Biochemist: The starting design is a 77-residue minibinder against a NUDIX hydrolase from Bacteroidota.

Target sequence: MQRFNIRVYGICLNERNEVLLSDESYRNLNFTKFPGGGLEFGEGMIDCLNREFQEEFNLAIEVGELFYLTDFFQVSAFSDKDQVISVYYLIQANLDSLDELVRNQSSEEKLHWVNLSKLKEDLLTFPIDKIVVKQIINYQ

Starting design: GSRRARLFDIQEFIKVAVEEVKQTNPDQDLIRRMESLAAQSAPLGQKGDAEGLTPAEEARYASLVDQLVVLLEKGRA

Predicted complex (target, then binder):
């Protein structure tokens, strides 16, 4: 059966001109990405981001404007019968809460700030995130 | 958070990493082994993402990932 997978991500910028990234690991695999997750049936994309940040970080966020959405075909790594649509929203949250999360790193998922002056696509693991980085840089 | 959300990212990483080695390494036997391991892992990743894995399936998935990491290191060296 052919299926769509919708992945929804947050771009969080702070007053210090930094963007929030997530470093994640599984065994000896390590990757850096924008935080977010998969859309579940029965929820909207804003609901998805709120749910993902609540589940992963116990953090309330405010979802702002749509920033980027993929307009080309992406095959899912799960199955060549599935395709992926990736969606990125600007988000805001309480800065003190975010800074607390950055300080209290877990072994599996480590949030960190990257100054926009040092942001480059090589910092991100996944091709779509690299495209988004280019858009963020050009937006400046 | 749920470890099931990570399985999508793990599978995307595997796909990206294998493609990088394919573009830079002429060793077709190495590439075929990596593709075989990736193909074996993908259904477990998909199942795990949707409904979770049994302990036996988790052990198999971990073993496939460990084997793939070894091959990826060889292909990038």
């Amino acid at each position: 059966m052919q299926r769509f997978n919708i992945r929804v991500y947050g771009i969080c910028l702070n007053e210090r001109n930094e963007v929030l990234l997530s470093d994640e690991s599984y065994r000896n695999l390590n990757f850096t990405k924008f935080p977010g997750g998969g859309l579940e049936f029965g929820e909207g994309m804003i609901d998805c981001l709120n749910r993902e940040f609540q589940e992963e970080f116990n953090l309330a966020i405010e979802v702002g404007e749509l920033f980027y959405l993929t307009d080309f075909f992406q095959v899912s790594a799960f199955s060549d019968k599935d395709q992926v649509i990736s969606v990125y929203y600007l988000i805001q949250a309480n800065l003190d809460s975010l800074d607390e999360l950055v300080r209290n790193q877990s072994s599996e998922e480590k949030l960190h700030w990257v100054n926009l002056s040092k942001l480059k696509e090589d910092l991100l693991t996944f091709p779509i995130d690299k495209i988004v980085v280019k858009q963020i840089i050009n937006y400046q | 958070g749920s470890r099931r959300a990570r399985l999508f990212d793990i599978q995307e990483f595997i796909k990206v990493a294998v493609e990088e080695v394919k573009q830079t390494n002429p060793d077709q036997d190495l590439i075929r082994r990596m593709e075989s391991l990736a193909a074996q892992s993908a259904p477990l990743g998909q199942k795990g993402d949707a409904e979770g894995l049994t302990p036996a399936e988790e052990a198999r998935y971990a073993s496939l990932v460990d084997q793939l990491v070894v091959l990826l290191e060889k292909g990038r060296a």

How does it sit?

Structural biologist: The structures and outcomes here all come from computed models of the interface, not from measurements. Binder helix 1 lies across the site, with Phe8, Ile10 and Phe13 against hydrophobic target side chains and Asp9 paired with target Lys33. Helix 2 covers target Phe78, while helix 3 meets target Tyr26, Arg27 and Leu29.

Biochemist: In the first trial, does Gly1→Arg weaken or strengthen the association?

Structural biologist: It is predicted to do neither. Glycine, at the binder's N-terminus, makes a backbone hydrogen bond with target Glu55. Arginine only grazes that mostly acidic area and forms no steady salt bridge. The start remains the working design.

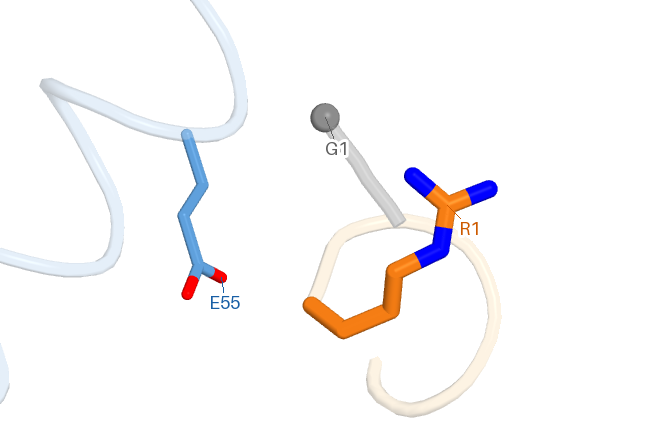
Gly1→Arg near target Glu55, with the old binder overlaid on the new pose, the old residue gray, the new orange and the target blue. Here and below, any dashes link polar atoms that lie close in one sampled model; the text follows the consensus of the predictions, so the two can differ.

Biochemist: Would Leu7→Lys/Asp9→Asn hurt the binder's grip?

Structural biologist: Yes, it is expected to weaken binding. In helix 1, Leu7 skims target Phe78, while Asp9 rests on target Phe31 and pairs with Lys33. Neither new residue keeps a steady contact, and the pose changes. Losing the negative charge may matter, but the replacements aren't separated. Both are dropped.

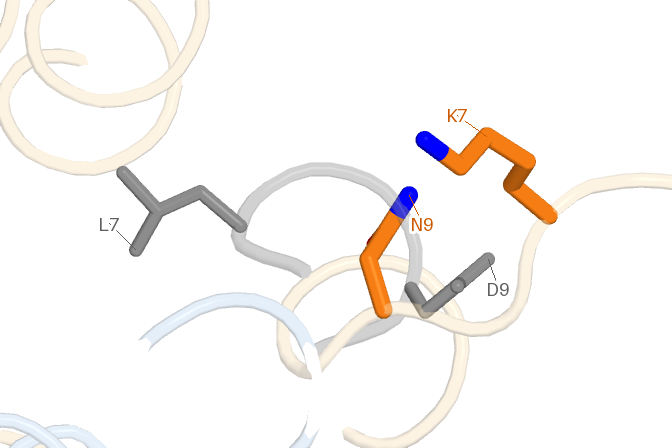
Leu7→Lys/Asp9→Asn, with the old binder overlaid on the new pose and no target residue close enough to draw.

Biochemist: Does Gln46→Arg make this a better binder?

Structural biologist: Yes, by prediction it does. Glutamine in helix 2 lies against target Phe78 and hydrogen-bonds to Asp82. Arginine keeps the ring contact, forms a salt bridge with target Asp82 and bonds to the Met1 backbone, despite the like charge of target Arg3 nearby. Binder Asp49 also gains a salt bridge to that Arg3, so the benefit may be partly indirect. Arg46 is carried forward.

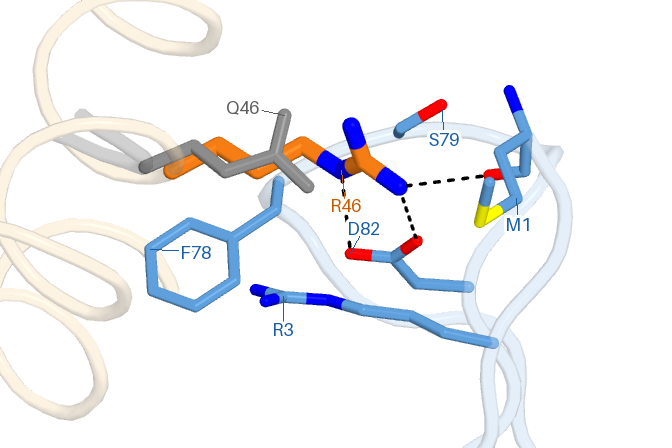
Gln46→Arg with target Met1, Arg3, Phe78 and Asp82.

Biochemist: Is Phe13→Ala likely to strengthen binding?

Structural biologist: Yes, likely, according to the models. Alanine in helix 1 still touches target Leu29, Phe31 and Phe126, giving up Thr125. Binder Ile14 now reaches target Leu29, though binder Lys15, Val16 and Val65 lose contacts. I infer that the ring is too bulky for the helix to settle comfortably. Ala13 is kept.

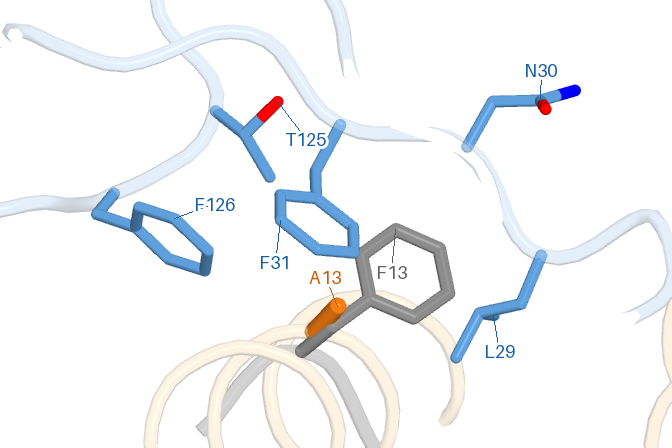
Phe13→Ala among target Leu29, Phe31, Thr125 and Phe126.

Biochemist: How's binding affected by Ala5→Gln?

Structural biologist: It isn't, really, in the prediction. This helix 1 position keeps its backbone hydrogen bond to target Arg7, and glutamine adds bonds to that arginine and the target's Gly38 backbone. These may only repay the cost of taking an amide out of water. Ala5 stays.

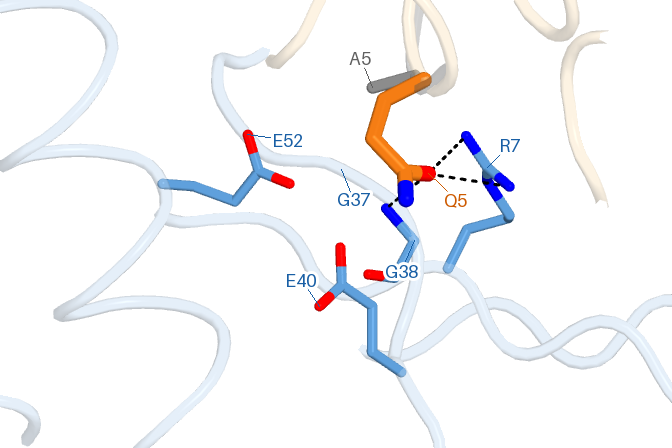
Ala5→Gln beside target Arg7 and Gly38.

Biochemist: Is the Phe8→Gln variant a poorer binder than the working design?

Structural biologist: No, it is modelled as equivalent. Glutamine in helix 1 retains the ring's contacts with target Arg7 and Phe78 but loses Asn5 and Val84. Target Arg7 also trades a salt bridge with binder Asp49 for one with Glu12. The ring seems dispensable, though the working design retains it.

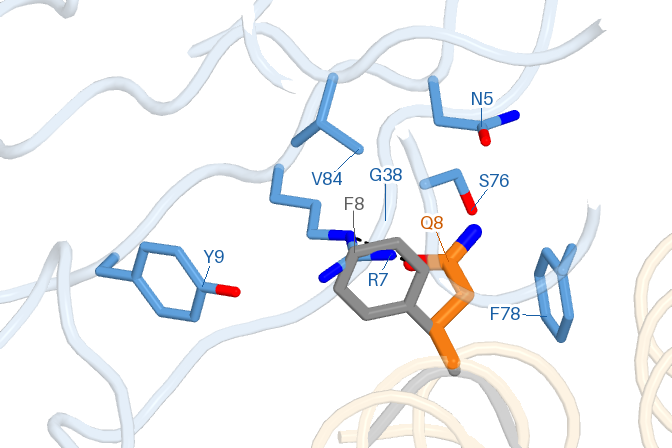
Phe8→Gln with target Asn5, Arg7, Phe78 and Val84.

Biochemist: Does Arg46→Ala weaken or strengthen the association?

Structural biologist: Neither, as computed. Alanine still touches target Phe78 but gives up Met1, Ser79 and the Asp82 salt bridge, while binder Phe8 and Glu12 pick up target Ser76. So that bridge isn't essential here, and the contacts don't fully explain arginine's earlier advantage over glutamine. Arg46 stays.

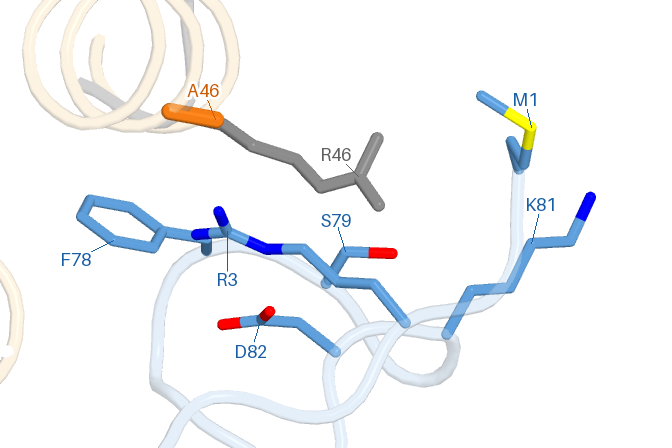
Arg46→Ala with target Met1, Phe78, Ser79 and Asp82.

Biochemist: Would Arg3→Leu/Leu68→Phe hurt the grip on the target?

Structural biologist: No, it is predicted to improve it. Neither original residue has a steady target contact. Leu3 in helix 1 now rests against target Tyr26, and Phe68 in helix 3 brushes target Leu29. Binder Leu7 also settles on target Phe78, and binder Asp9 gains a salt bridge with target Arg7. Covering more hydrophobic surface plausibly helps, though neither replacement can be credited alone. Both are carried forward.

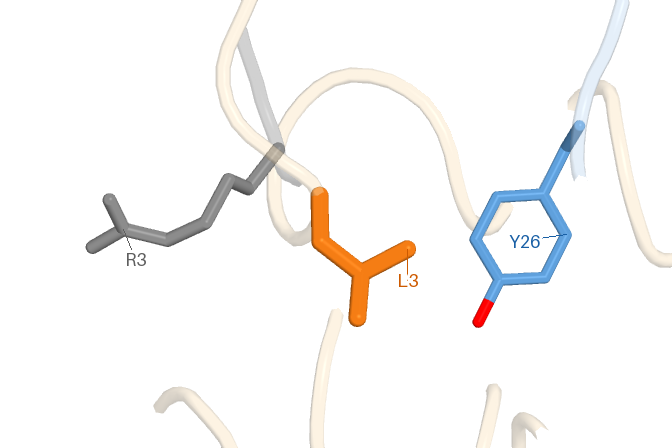
Arg3→Leu beside target Tyr26.

Biochemist: Does Asp9→Glu make it a better binder?

Structural biologist: No, its predicted binding is no different. The longer acid keeps the salt bridge with target Arg7 and loses the one with Lys33, while gaining a hydrogen bond to target Tyr9 and contact with Phe126. That looks like an even exchange, and Asp9 remains.

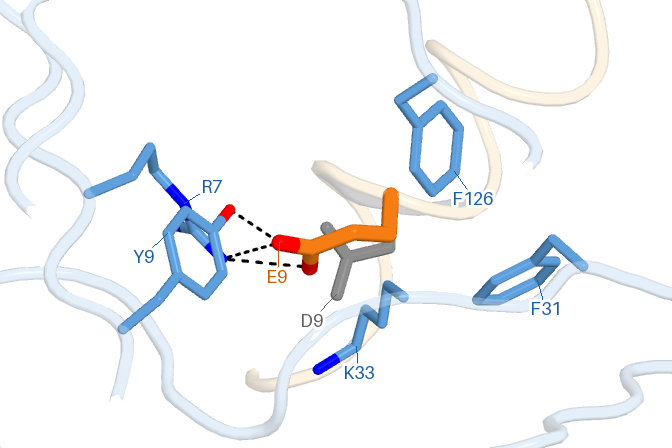
Asp9→Glu among target Arg7, Tyr9, Lys33 and Phe126.

Biochemist: Is Lys15→Trp/Asp49→Gln likely to strengthen binding?

Structural biologist: No, the models suggest it is neutral. Tryptophan in helix 1 sits on target Ala77 as lysine does, adding a hydrogen bond to its backbone. In helix 2, glutamine swaps the salt bridge with target Arg3 for hydrogen bonds to Arg3 and Asn5, still touching target Phe78. Neither is adopted.

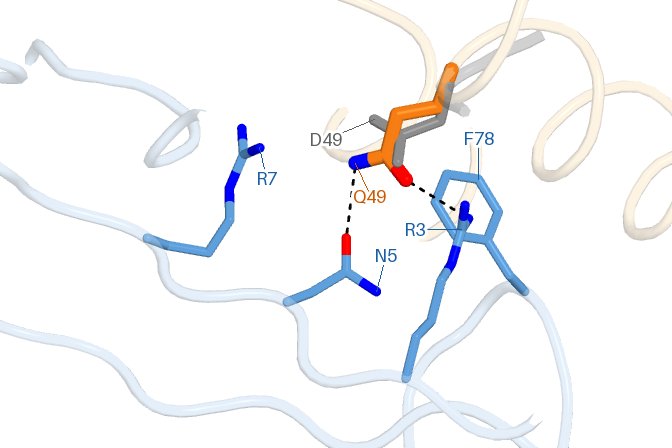
Asp49→Gln with target Arg3, Asn5 and Phe78.

Biochemist: How's binding affected by Gly45→Pro/Arg46→Lys?

Structural biologist: Negatively, the prediction says. Proline meets target Phe78 more fully than glycine, but binder positions 42 and 46 lose that ring. Lysine also lacks arginine's bonds to target Met1 and Asp82 while staying near the positive target Arg3. Since alanine is tolerated at 46, I suspect distortion of helix 2 by proline, or uncompensated repulsion. This trial can't distinguish them, and both replacements are dropped.

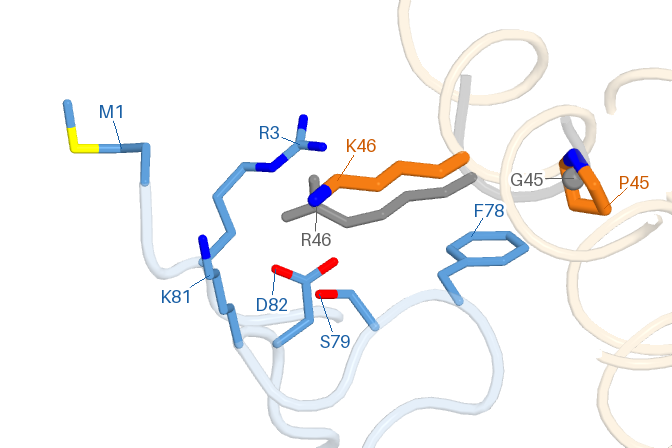
Gly45→Pro/Arg46→Lys with target Met1, Arg3, Phe78 and Asp82.

Biochemist: Is Ala50→Trp/Ala62→Tyr a poorer binder than the working design?

Structural biologist: Yes, it is predicted to be poorer. Tryptophan in helix 2 leans on target Arg3, which alanine hardly reaches, and tyrosine in helix 3 adds target Tyr26 to the existing Arg27 contact. However, binder Asp9, Ile10 and Tyr61 lose their hold on target Arg7, Phe31 and Tyr26, respectively. Either large ring might disturb the surrounding fit. Both alanines stay.

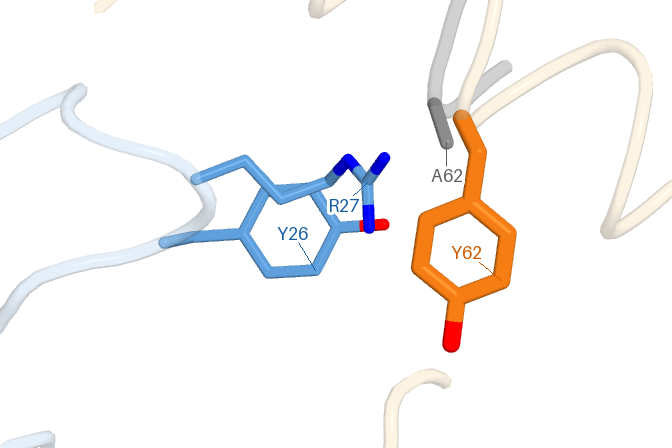
Ala62→Tyr beside target Tyr26 and Arg27.

Biochemist: Does Arg6→Lys/Glu12→Thr weaken or strengthen the association?

Structural biologist: It is expected to do neither. Both sit in helix 1. Lysine preserves the salt bridge with target Glu108, and threonine the contact with target Phe126. Hydrogen bonds to the backbones of target Ser25 and Ala77 disappear, apparently at little net cost. The working design is unchanged.

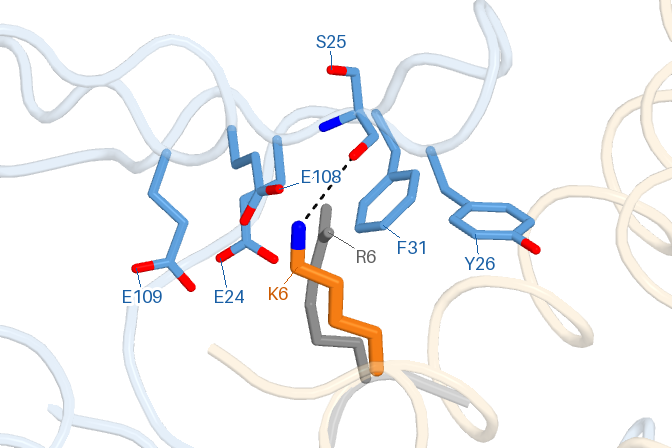
Arg6→Lys with target Ser25 and Glu108.

Biochemist: Would Ala13→Leu hurt the binder's grip?

Structural biologist: Yes, it would weaken the modelled binding. Leucine touches target Leu29, Phe31 and Phe126 just as alanine does, but binder Leu7 loses target Phe78, binder Ile10 loses target Phe31, and binder Asp9 loses its bridge to target Arg7. Together with the phenylalanine result, this suggests that bulk here unseats helix 1. Ala13 stays.

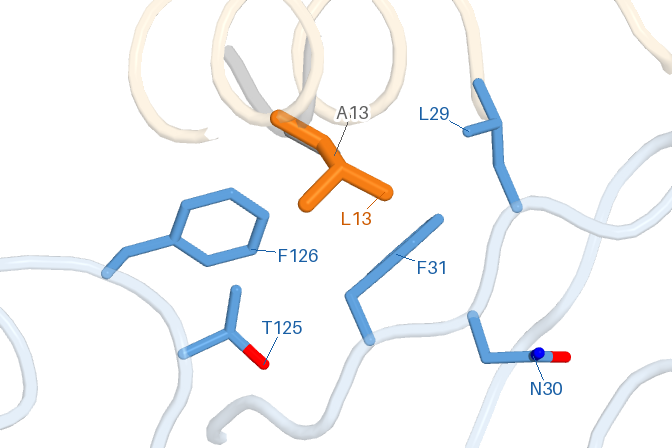
Ala13→Leu among target Leu29, Phe31 and Phe126.

Biochemist: Does Gly1→Asn make this a better binder?

Structural biologist: No, it is computed to be no different. Glycine only skirts target Glu56 and Glu109, whereas asparagine contacts the former and hydrogen-bonds to the latter. The chain end may be too mobile for either asparagine or arginine to contribute much. Gly1 remains.

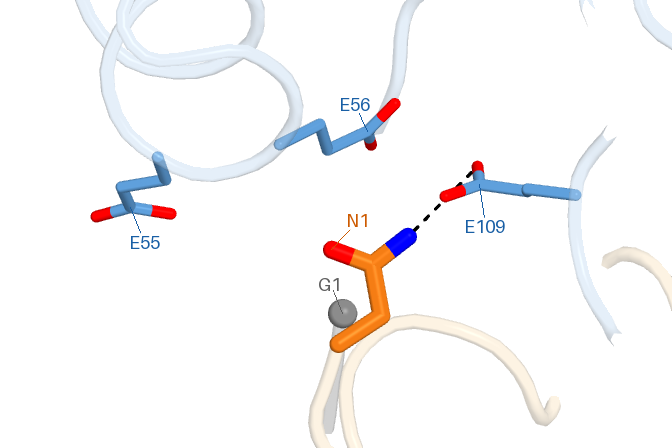
Gly1→Asn near target Glu56 and Glu109.

Biochemist: Is Ala62→Gln likely to strengthen binding?

Structural biologist: No, it is probably neutral, going by the prediction. Either side chain reaches from helix 3 to target Arg27, though with glutamine, binder Asp66 no longer nestles against that arginine. There seems to be room for a flexible side chain but no reward, so Ala62 stays.

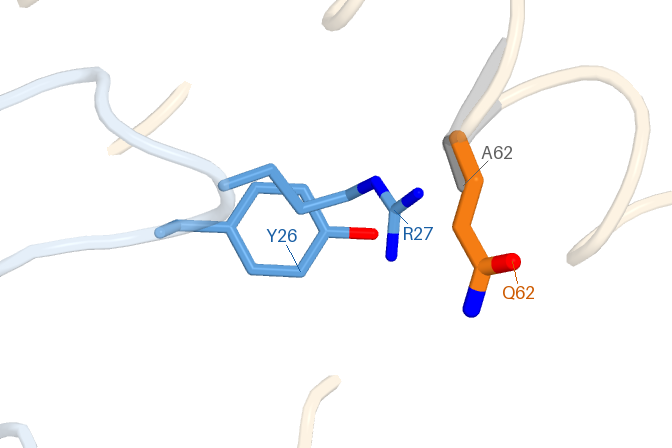
Ala62→Gln beside target Tyr26 and Arg27.

Biochemist: How's binding affected by Leu7→Phe/Ala13→Leu?

Structural biologist: Negatively, as modelled. Both helix 1 positions keep their target partners: Phe78 for position 7, and Leu29, Phe31 and Phe126 for position 13. Binder Asp9 and Ile10 again lose target Arg7 and Phe31, and binder Gln11 loses target Ala77. Leu13 is unfavorable alone and could account for this, leaving the effect of Phe7 unclear. Neither is kept.

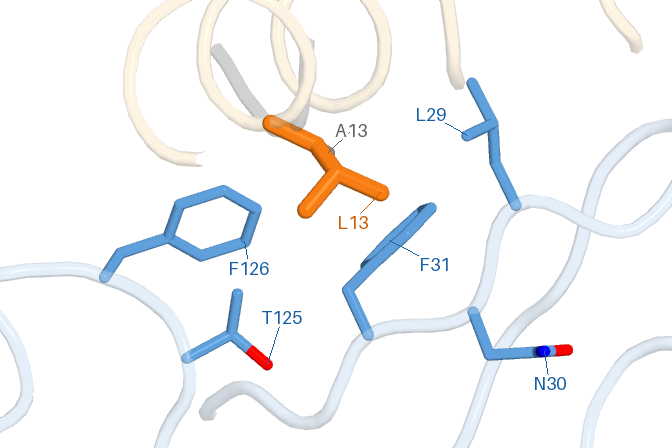
Ala13→Leu with target Leu29, Phe31 and Phe126.

Biochemist: Is Arg6→Lys/Ala62→Glu a poorer binder than the working design?

Structural biologist: No, it is predicted to be equivalent. Lysine again pairs with target Glu108 without bonding to Ser25, and glutamate adds a salt bridge with target Arg27. Binder Ile10 and Val16 lose target Phe31 and Thr125, which may offset the new charge pair. Neither replacement is adopted.

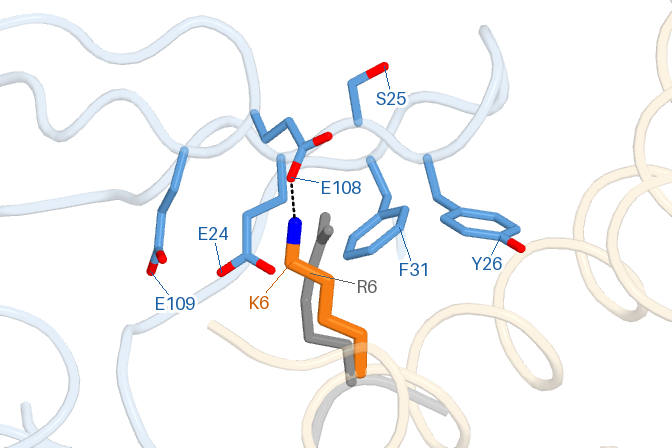
Arg6→Lys near target Ser25, Phe31 and Glu108.

Biochemist: Which design ranks best overall?

Structural biologist: The one carrying Arg3→Leu/Phe13→Ala/Gln46→Arg/Leu68→Phe. It is predicted to bind far better than the start, and its interface is modelled with confidence.

Final design: GSLRARLFDIQEAIKVAVEEVKQTNPDQDLIRRMESLAAQSAPLGRKGDAEGLTPAEEARYASLVDQFVVLLEKGRA

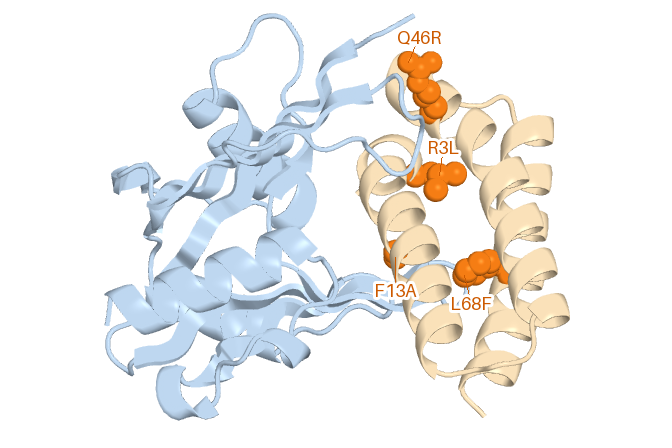
The whole final complex, with the target pale blue, the binder pale orange and side chains that differ from the start as orange spheres.

Biochemist: What does this target want from a binder?

Structural biologist: The predictions favor a closely seated helix 1, with a small residue at binder position 13 facing target Leu29, Phe31 and Phe126. Around it, they favor hydrophobic side chains at 3, 7 and 10 against target Tyr26, Phe78 and Phe31, although the evidence for Leu3 is shared with Phe68. Either acid suits position 9, near target Arg7 and Lys33, and either arginine or lysine suits position 6, opposite target Glu108.

Helix 2 covers target Phe78, with arginine preferred to glutamine at binder position 46, though alanine also serves. Helix 3 lies along target Tyr26, Arg27 and Leu29 and accepts alanine or a flexible polar residue at 62. Extra polar contacts alone seldom improve predicted binding.

The predictions argue most clearly against bulk at 13. On the evidence of paired replacements, they also disfavor lysine at 7 with a neutral residue at 9, proline at 45 with lysine at 46, and large aromatics at 50 and 62 together.